# Mutating a minibinder against a chelicerate glutathione S-transferase

A helical methionine stands out in the binding site of this glutathione S-transferase from Chelicerata: in the starting model, side chains from separate parts of a 73-residue minibinder gathered around its flexible, nonpolar side chain. All structures and effects described here were computed, with outcomes judged from interface scores and not by experiment.

Target sequence: MTIDVYLASASGPCRAVLMTAKYLGIDVNQKNVDLMAGEQLKPEYLKMNPQHCVPTIDDNGFYLWESRAILAYLANKYAPDNEVYPKDPKERAIVDRLLYFDIGTLYKAEGEYLYPQLFKGQPADPEKAEAFKKTLALLEGFLSKTAYVAGDHITLADFSIIASLSFAEAADYSYADYPKITAWMEKLKSEIPSYKEINEVPLQQFKAFLKSKK

Starting binder sequence: MKLSKEEFKDELFSFIMYAIFVQASGGEELPDEFLKEFDELVKDNPELTEEFKKDPKFKARIEYLIEEVRKRQ

That methionine, M36, lay beside L35 on the target. The binder's helix 1 covered both and also reached the target's aromatic residues Y115, F119, F167 and F206, while its helix 4 rested against target L41 and H52. Each step mutated the reference, meaning the best design so far, and was compared with it.

## Step 1: E37Q

E37Q, in the binder's helix 2, left predicted binding about the same. The glutamate had formed a salt bridge with target K120, whereas the neutral glutamine only brushed that lysine. Binder F13 also lost its contact with target K214. The salt bridge apparently contributed little, as is common when water competes for both charges. The starting design remained the reference.

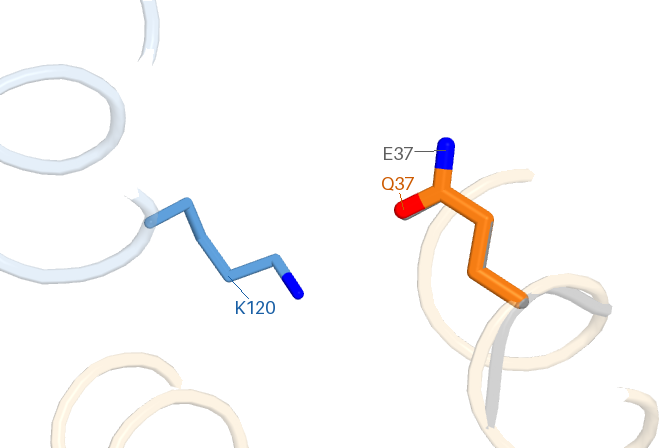
E37Q beside target K120, with the old side chain in gray, the new one in orange and the target in blue. These views use one predicted model apiece and draw its polar contacts as dashes; the description keeps to bonds found in a majority of the models.

## Step 2: E28F

With E28F, in the loop after helix 1, the binder was predicted to bind more tightly. A salt bridge to target K108 gave way to a ring that lay against target I103, Y107 and K108, although binder S25 lost its hydrogen bond to Y107.

A lysine offers a hydrocarbon stem as well as a charge. Together with the isoleucine and tyrosine, that stem probably formed a patch better served by nonpolar burial than by an ion pair. E28F was carried forward.

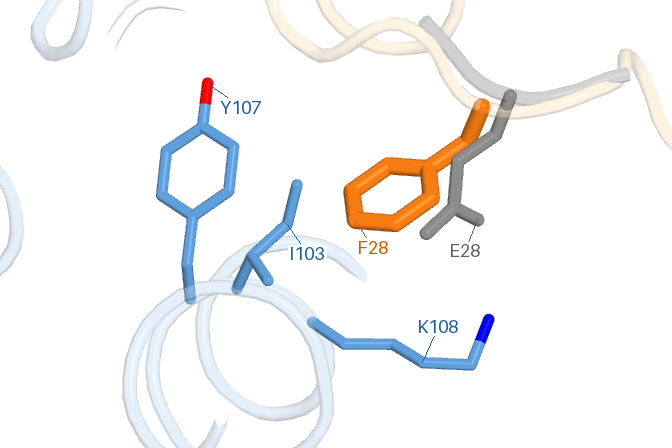
E28F with target I103, Y107 and K108.

## Step 3: F21D/A60F

Computed binding went down sharply with F21D/A60F. In helix 1, binder F21 had nestled among target Y115, F119, F167 and F206; aspartate kept only Y115 and F119. In helix 4, the new F60 pressed against target M36, A37, G38 and L41, a surface that alanine had hardly reached. Elsewhere, binder I20, Q23 and F28 lost their packing against target M36, H52 and I103, respectively.

Placing a charge in an aromatic pocket was the likeliest cause, but neither mutation was tested alone. Both were discarded.

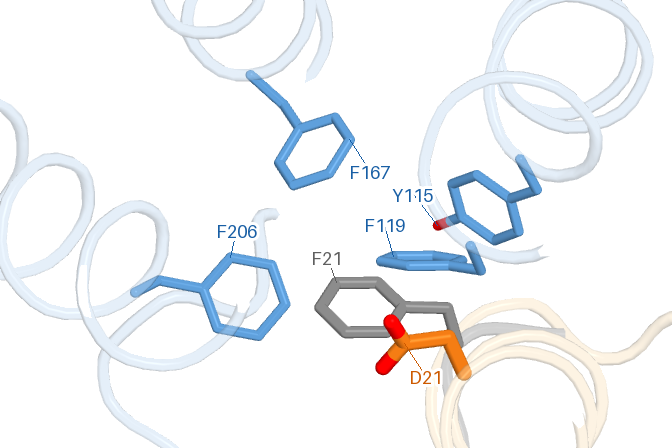
F21D among target Y115, F119, F167 and F206.

## Step 4: R61F

The helix 4 mutation R61F was predicted to destabilize the complex greatly. Arginine had leaned on target M36, while phenylalanine lay against G38 and L41 instead.

The changes spread to helix 1. Binder Q23 gained hydrogen bonds to target Q40 and V54, and binder A24 to target S11, but binder F13, I16 and M17 lost contact with target F209, M36 and F206, respectively. The rigid ring may have shifted how the binder sat, at a cost that the new hydrogen bonds did not repay. The reference kept R61.

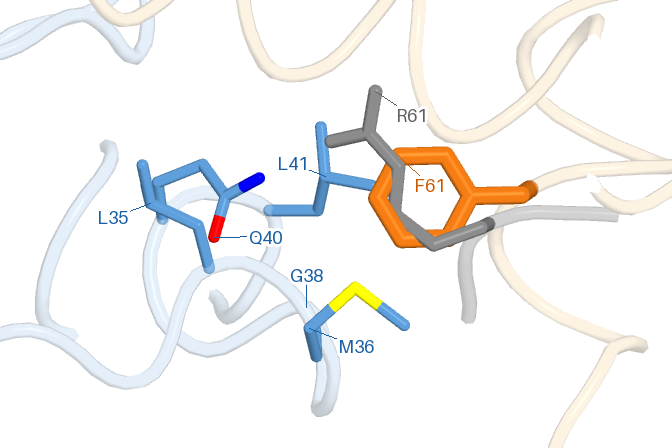
R61F near target L35, M36, G38, Q40 and L41.

## Step 5: Q23V/F28K

Q23V/F28K was inferior by the score. Binder Q23, in helix 1, had rested on target H52 and hydrogen-bonded to it and to the backbone of Q51. Valine, shorter and nonpolar, only grazed H52 and C53. In the binder's loop, K28 made only faint contact with target I103 and K108, giving up the ring's hold on both and on Y107.

A lysine near target K108 could also be repelled, though the blame cannot be divided between the mutations. Neither was kept.

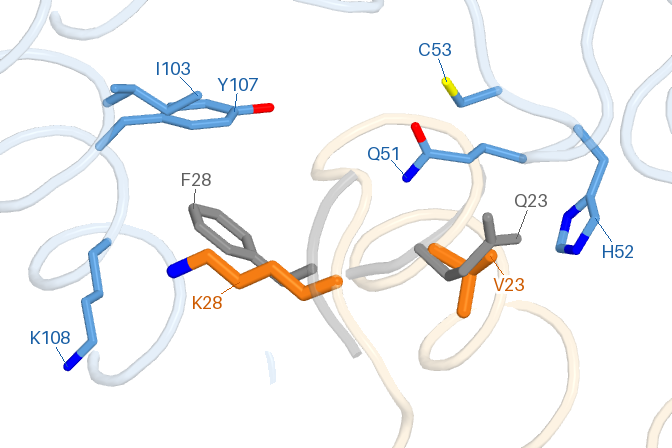
Q23V and F28K with target Q51, H52, C53, I103, Y107 and K108.

## Step 6: I20E

Predicted binding was weaker after I20E in helix 1. Isoleucine had covered target L35 and M36, and glutamate held on to L35 alone. Binder S25 regained its hydrogen bond to target Y107, but this was not enough. Leucine and methionine offer a carboxylate nothing in exchange for the water it sheds, which probably explains the preference for a nonpolar residue here. I20 stayed.

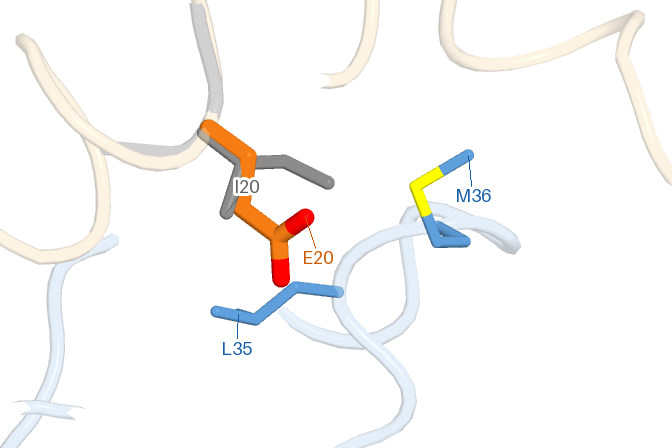
I20E against target L35 and M36.

## Step 7: Q23E/A60I

Computed binding went up with Q23E/A60I. Binder E23 still lay against target H52 but lacked the glutamine's hydrogen bonds to H52 and the Q51 backbone. In helix 4, where alanine had scarcely reached target A37, G38 and L41, isoleucine settled onto G38, L41 and K42.

Glycine leaves room on a helix surface that a larger aliphatic side chain can fill, so I60 was a plausible source of the gain. E23 may also have suited the histidine, and no variant separated the two effects. Both mutations joined E28F in the reference.

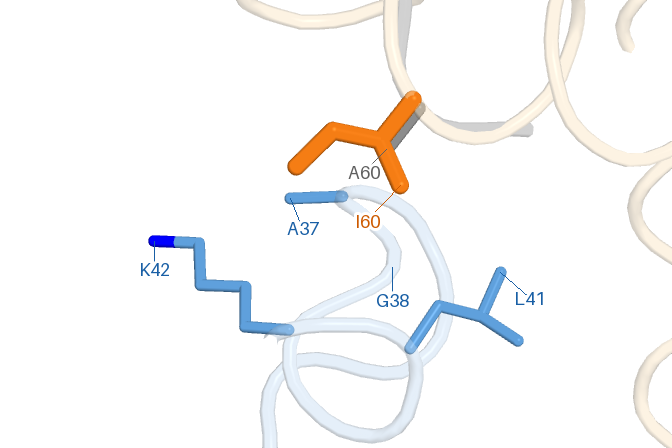
A60I with target A37, G38, L41 and K42.

## Step 8: M17W/S25N

The helix 1 variant M17W/S25N was predicted to bind more weakly. Tryptophan kept the methionine's contacts with target F119 and F206 and added M36 and F209. Asparagine kept the serine's hydrogen bond to target S11 and added others to Y107 and Y115. Meanwhile, binder I20 lost contact with target M36.

These mostly richer contacts do not explain the result. Crowding or the cost of burying an amide might, but either mutation could have been responsible. Both were dropped.

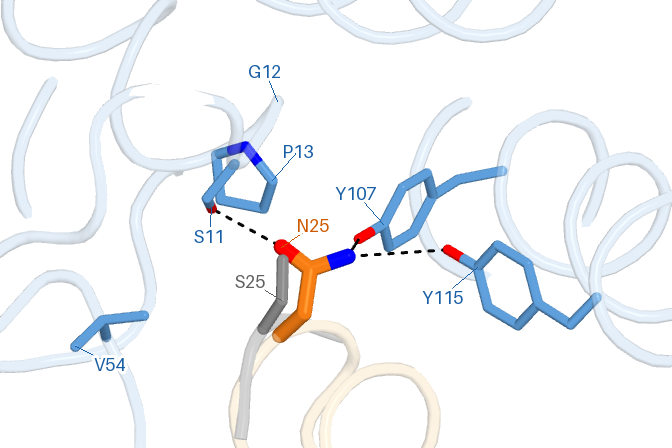
S25N among target S11, G12, P13, V54, Y107 and Y115.

## Step 9: F13E

F13E, in helix 1, made no clear difference to computed binding. The ring had lain across target M36, F209 and K213. Glutamate replaced these contacts with a salt bridge to K213, and binder M17 picked up target F209. Either the gains balanced the losses or the position mattered little. The reference was unchanged.

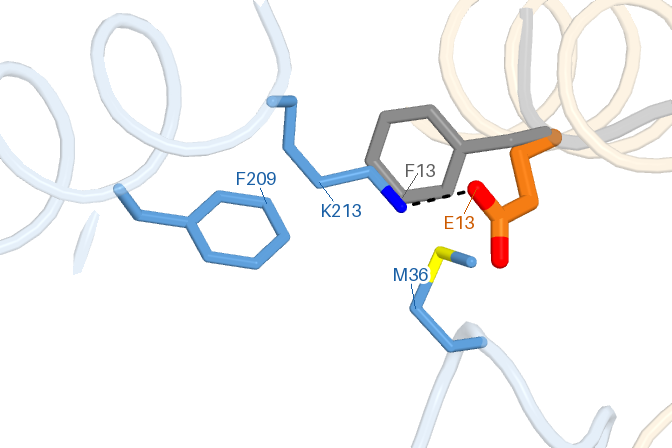
F13E beside target M36, F209 and K213.

## Step 10: F13V

F13V was about level with the reference by the score. Valine only skimmed target M36 and K213 and no longer reached F209. Because no salt bridge replaced the lost packing this time, the result suggested that the binder's F13 ring contributed less than its contacts implied. The mutation was not adopted.

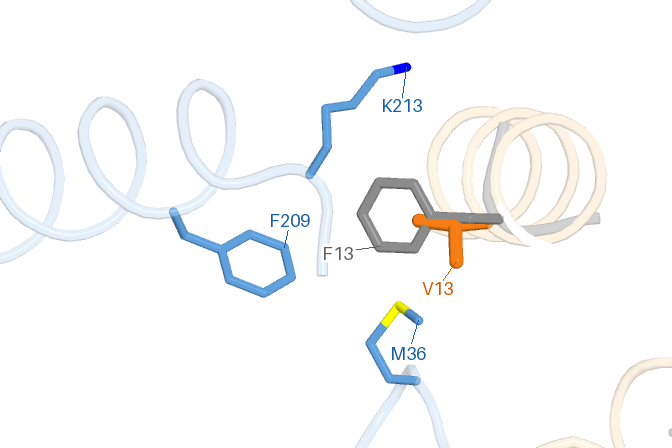
F13V beside target M36, F209 and K213.

## Step 11: F13E/I20V

Predicted binding held roughly steady with F13E/I20V. As in step 9, binder E13 traded the ring's packing for a salt bridge to target K213, and binder M17 gained target F209. Binder V20 covered target L35 and M36, just as isoleucine had.

Since F13E alone was neutral, valine appeared to be tolerated at position 20. Read alongside I20E, this suggested that nonpolar character mattered more there than exact size. Neither mutation was carried forward.

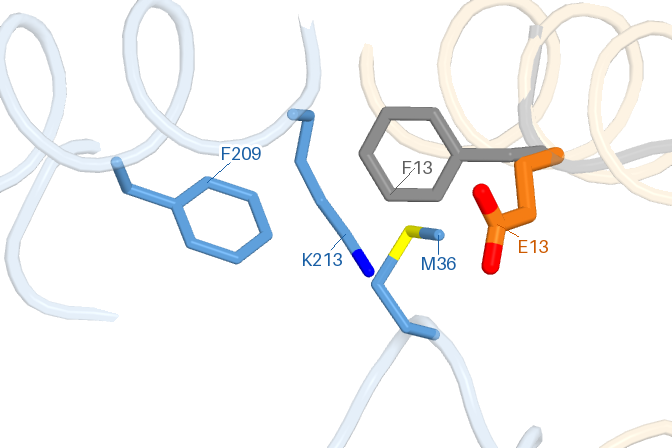
F13E, from the F13E/I20V pair, with target M36, F209 and K213.

## Step 12: G26R

G26R, near the end of helix 1, made predicted binding much weaker. Glycine had only just met target Y107. Arginine hydrogen-bonded to the Y107 backbone and lay along Y107 and Y115, while binder F28 lost its own contact with Y107. The long side chain probably intruded where there was little space and disturbed the neighboring ring. G26 was retained.

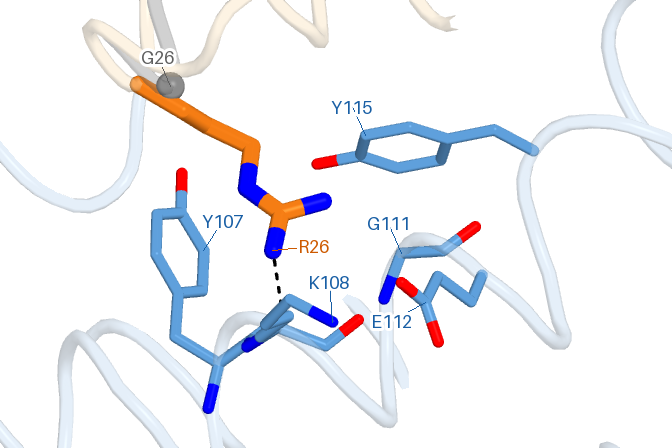
G26R near target Y107, K108, G111, E112 and Y115.

## Step 13: A24W

A24W, also in helix 1, was far inferior by the score. Alanine had tucked against target L35, with its backbone hydrogen-bonded to that of target V54. Tryptophan lost both interactions and reached target A10, S11, F167 and F206 instead.

Binder F21 and E23 gained contacts with target G111 and Q40, respectively. However, binder S14 lost its hydrogen bond to the target F119 backbone, and binder F15 and Y18 came away from target K120 and Y115. Losses so far along the helix suggested that the bulky indole had pushed it out of position. The reference kept A24.

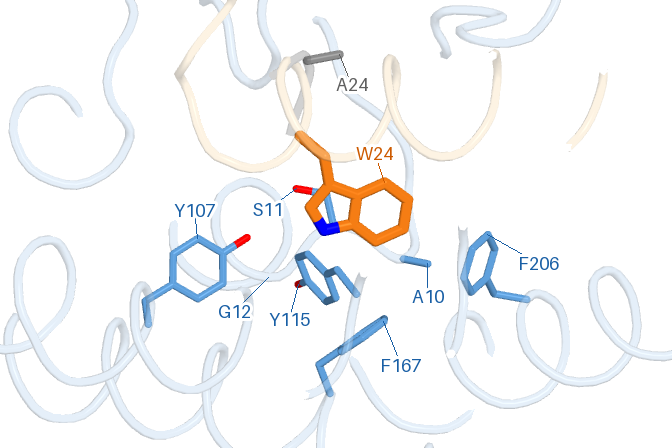
A24W among target A10, S11, G12, Y107, Y115, F167 and F206.

## Step 14: E37Q

Tried on the current reference, E37Q again left computed binding essentially unchanged. In this model the binder's glutamate made only marginal contact with target K120, as did the glutamine. This agreed with step 1 in suggesting that the charge was dispensable. E37 remained.

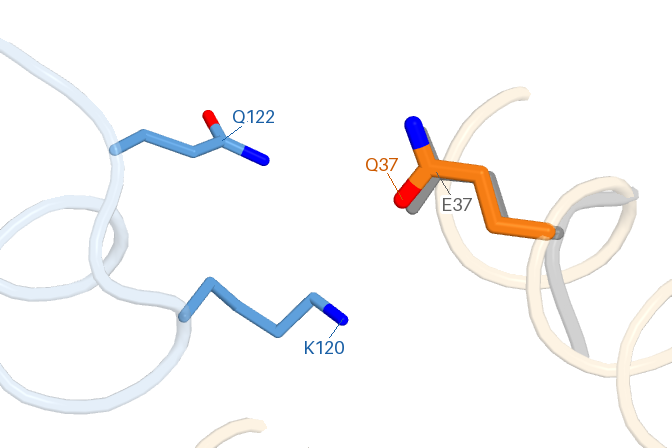
E37Q with target K120 and Q122.

## Step 15: R61M

R61M, in helix 4, was predicted to stabilize the complex. In this reference, arginine had hydrogen-bonded to the backbone of target L35 and rested against A37 and G38. Methionine kept only the G38 contact, so the contacts alone do not account for the gain.

One possibility is that methionine avoided the cost of partly burying a charge while remaining flexible, unlike the phenylalanine tried on an earlier reference in step 4. R61M was kept.

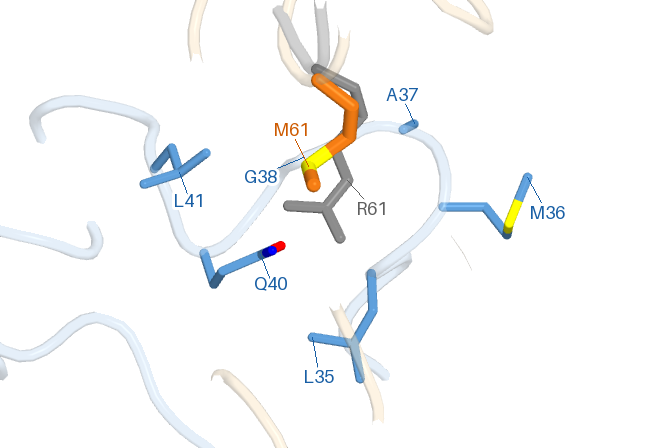
R61M near target L35, M36, A37, G38, Q40 and L41.

## The resulting design

The best design overall was Q23E/E28F/A60I/R61M. It was predicted to bind far more tightly than the starting binder, and its interface was modelled with confidence.

Final binder sequence: MKLSKEEFKDELFSFIMYAIFVEASGGFELPDEFLKEFDELVKDNPELTEEFKKDPKFKIMIEYLIEEVRKRQ

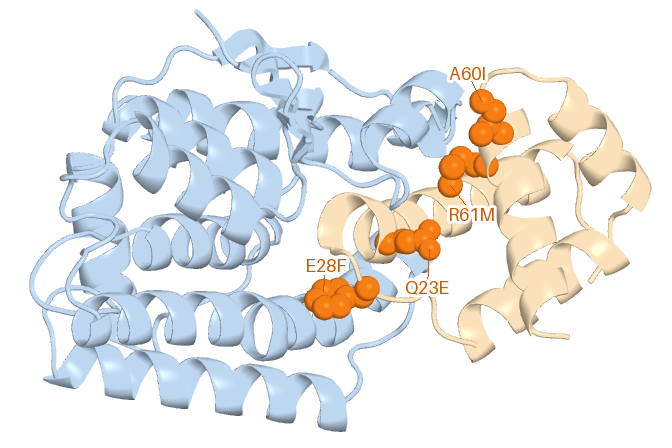
The whole final complex, with the target in pale blue, the binder in pale orange and the side chains that differ from the start as orange spheres.

## What this target wants from a binder

The predictions favored a closely seated helix 1 with a largely nonpolar face. Binder M17, Y18 and F21 met the target's aromatic cluster, while binder I16 and I20 covered target M36, with isoleucine or valine serving at position 20. Small residues were favored at binder positions 24 and 26. Hydrogen bonds ran from binder S14 and A24 to the backbones of target F119 and V54, and from binder S25 to target S11 and Y107.

Around this core, the models preferred phenylalanine at binder position 28, against target I103, Y107 and K108, and methionine at position 61, over target G38. Isoleucine at 60 and glutamate at 23 were favored as a pair. Binder positions 13 and 37 tolerated every substitution tried, and salt bridges there brought no clear benefit.

The predictions argued against a carboxylate at position 20, bulky residues at 24 or 26, and a rigid ring at 61. On the less certain evidence of paired mutations, they also disfavored replacing F21 or F28 with a charged residue and enlarging positions 17 and 25 together.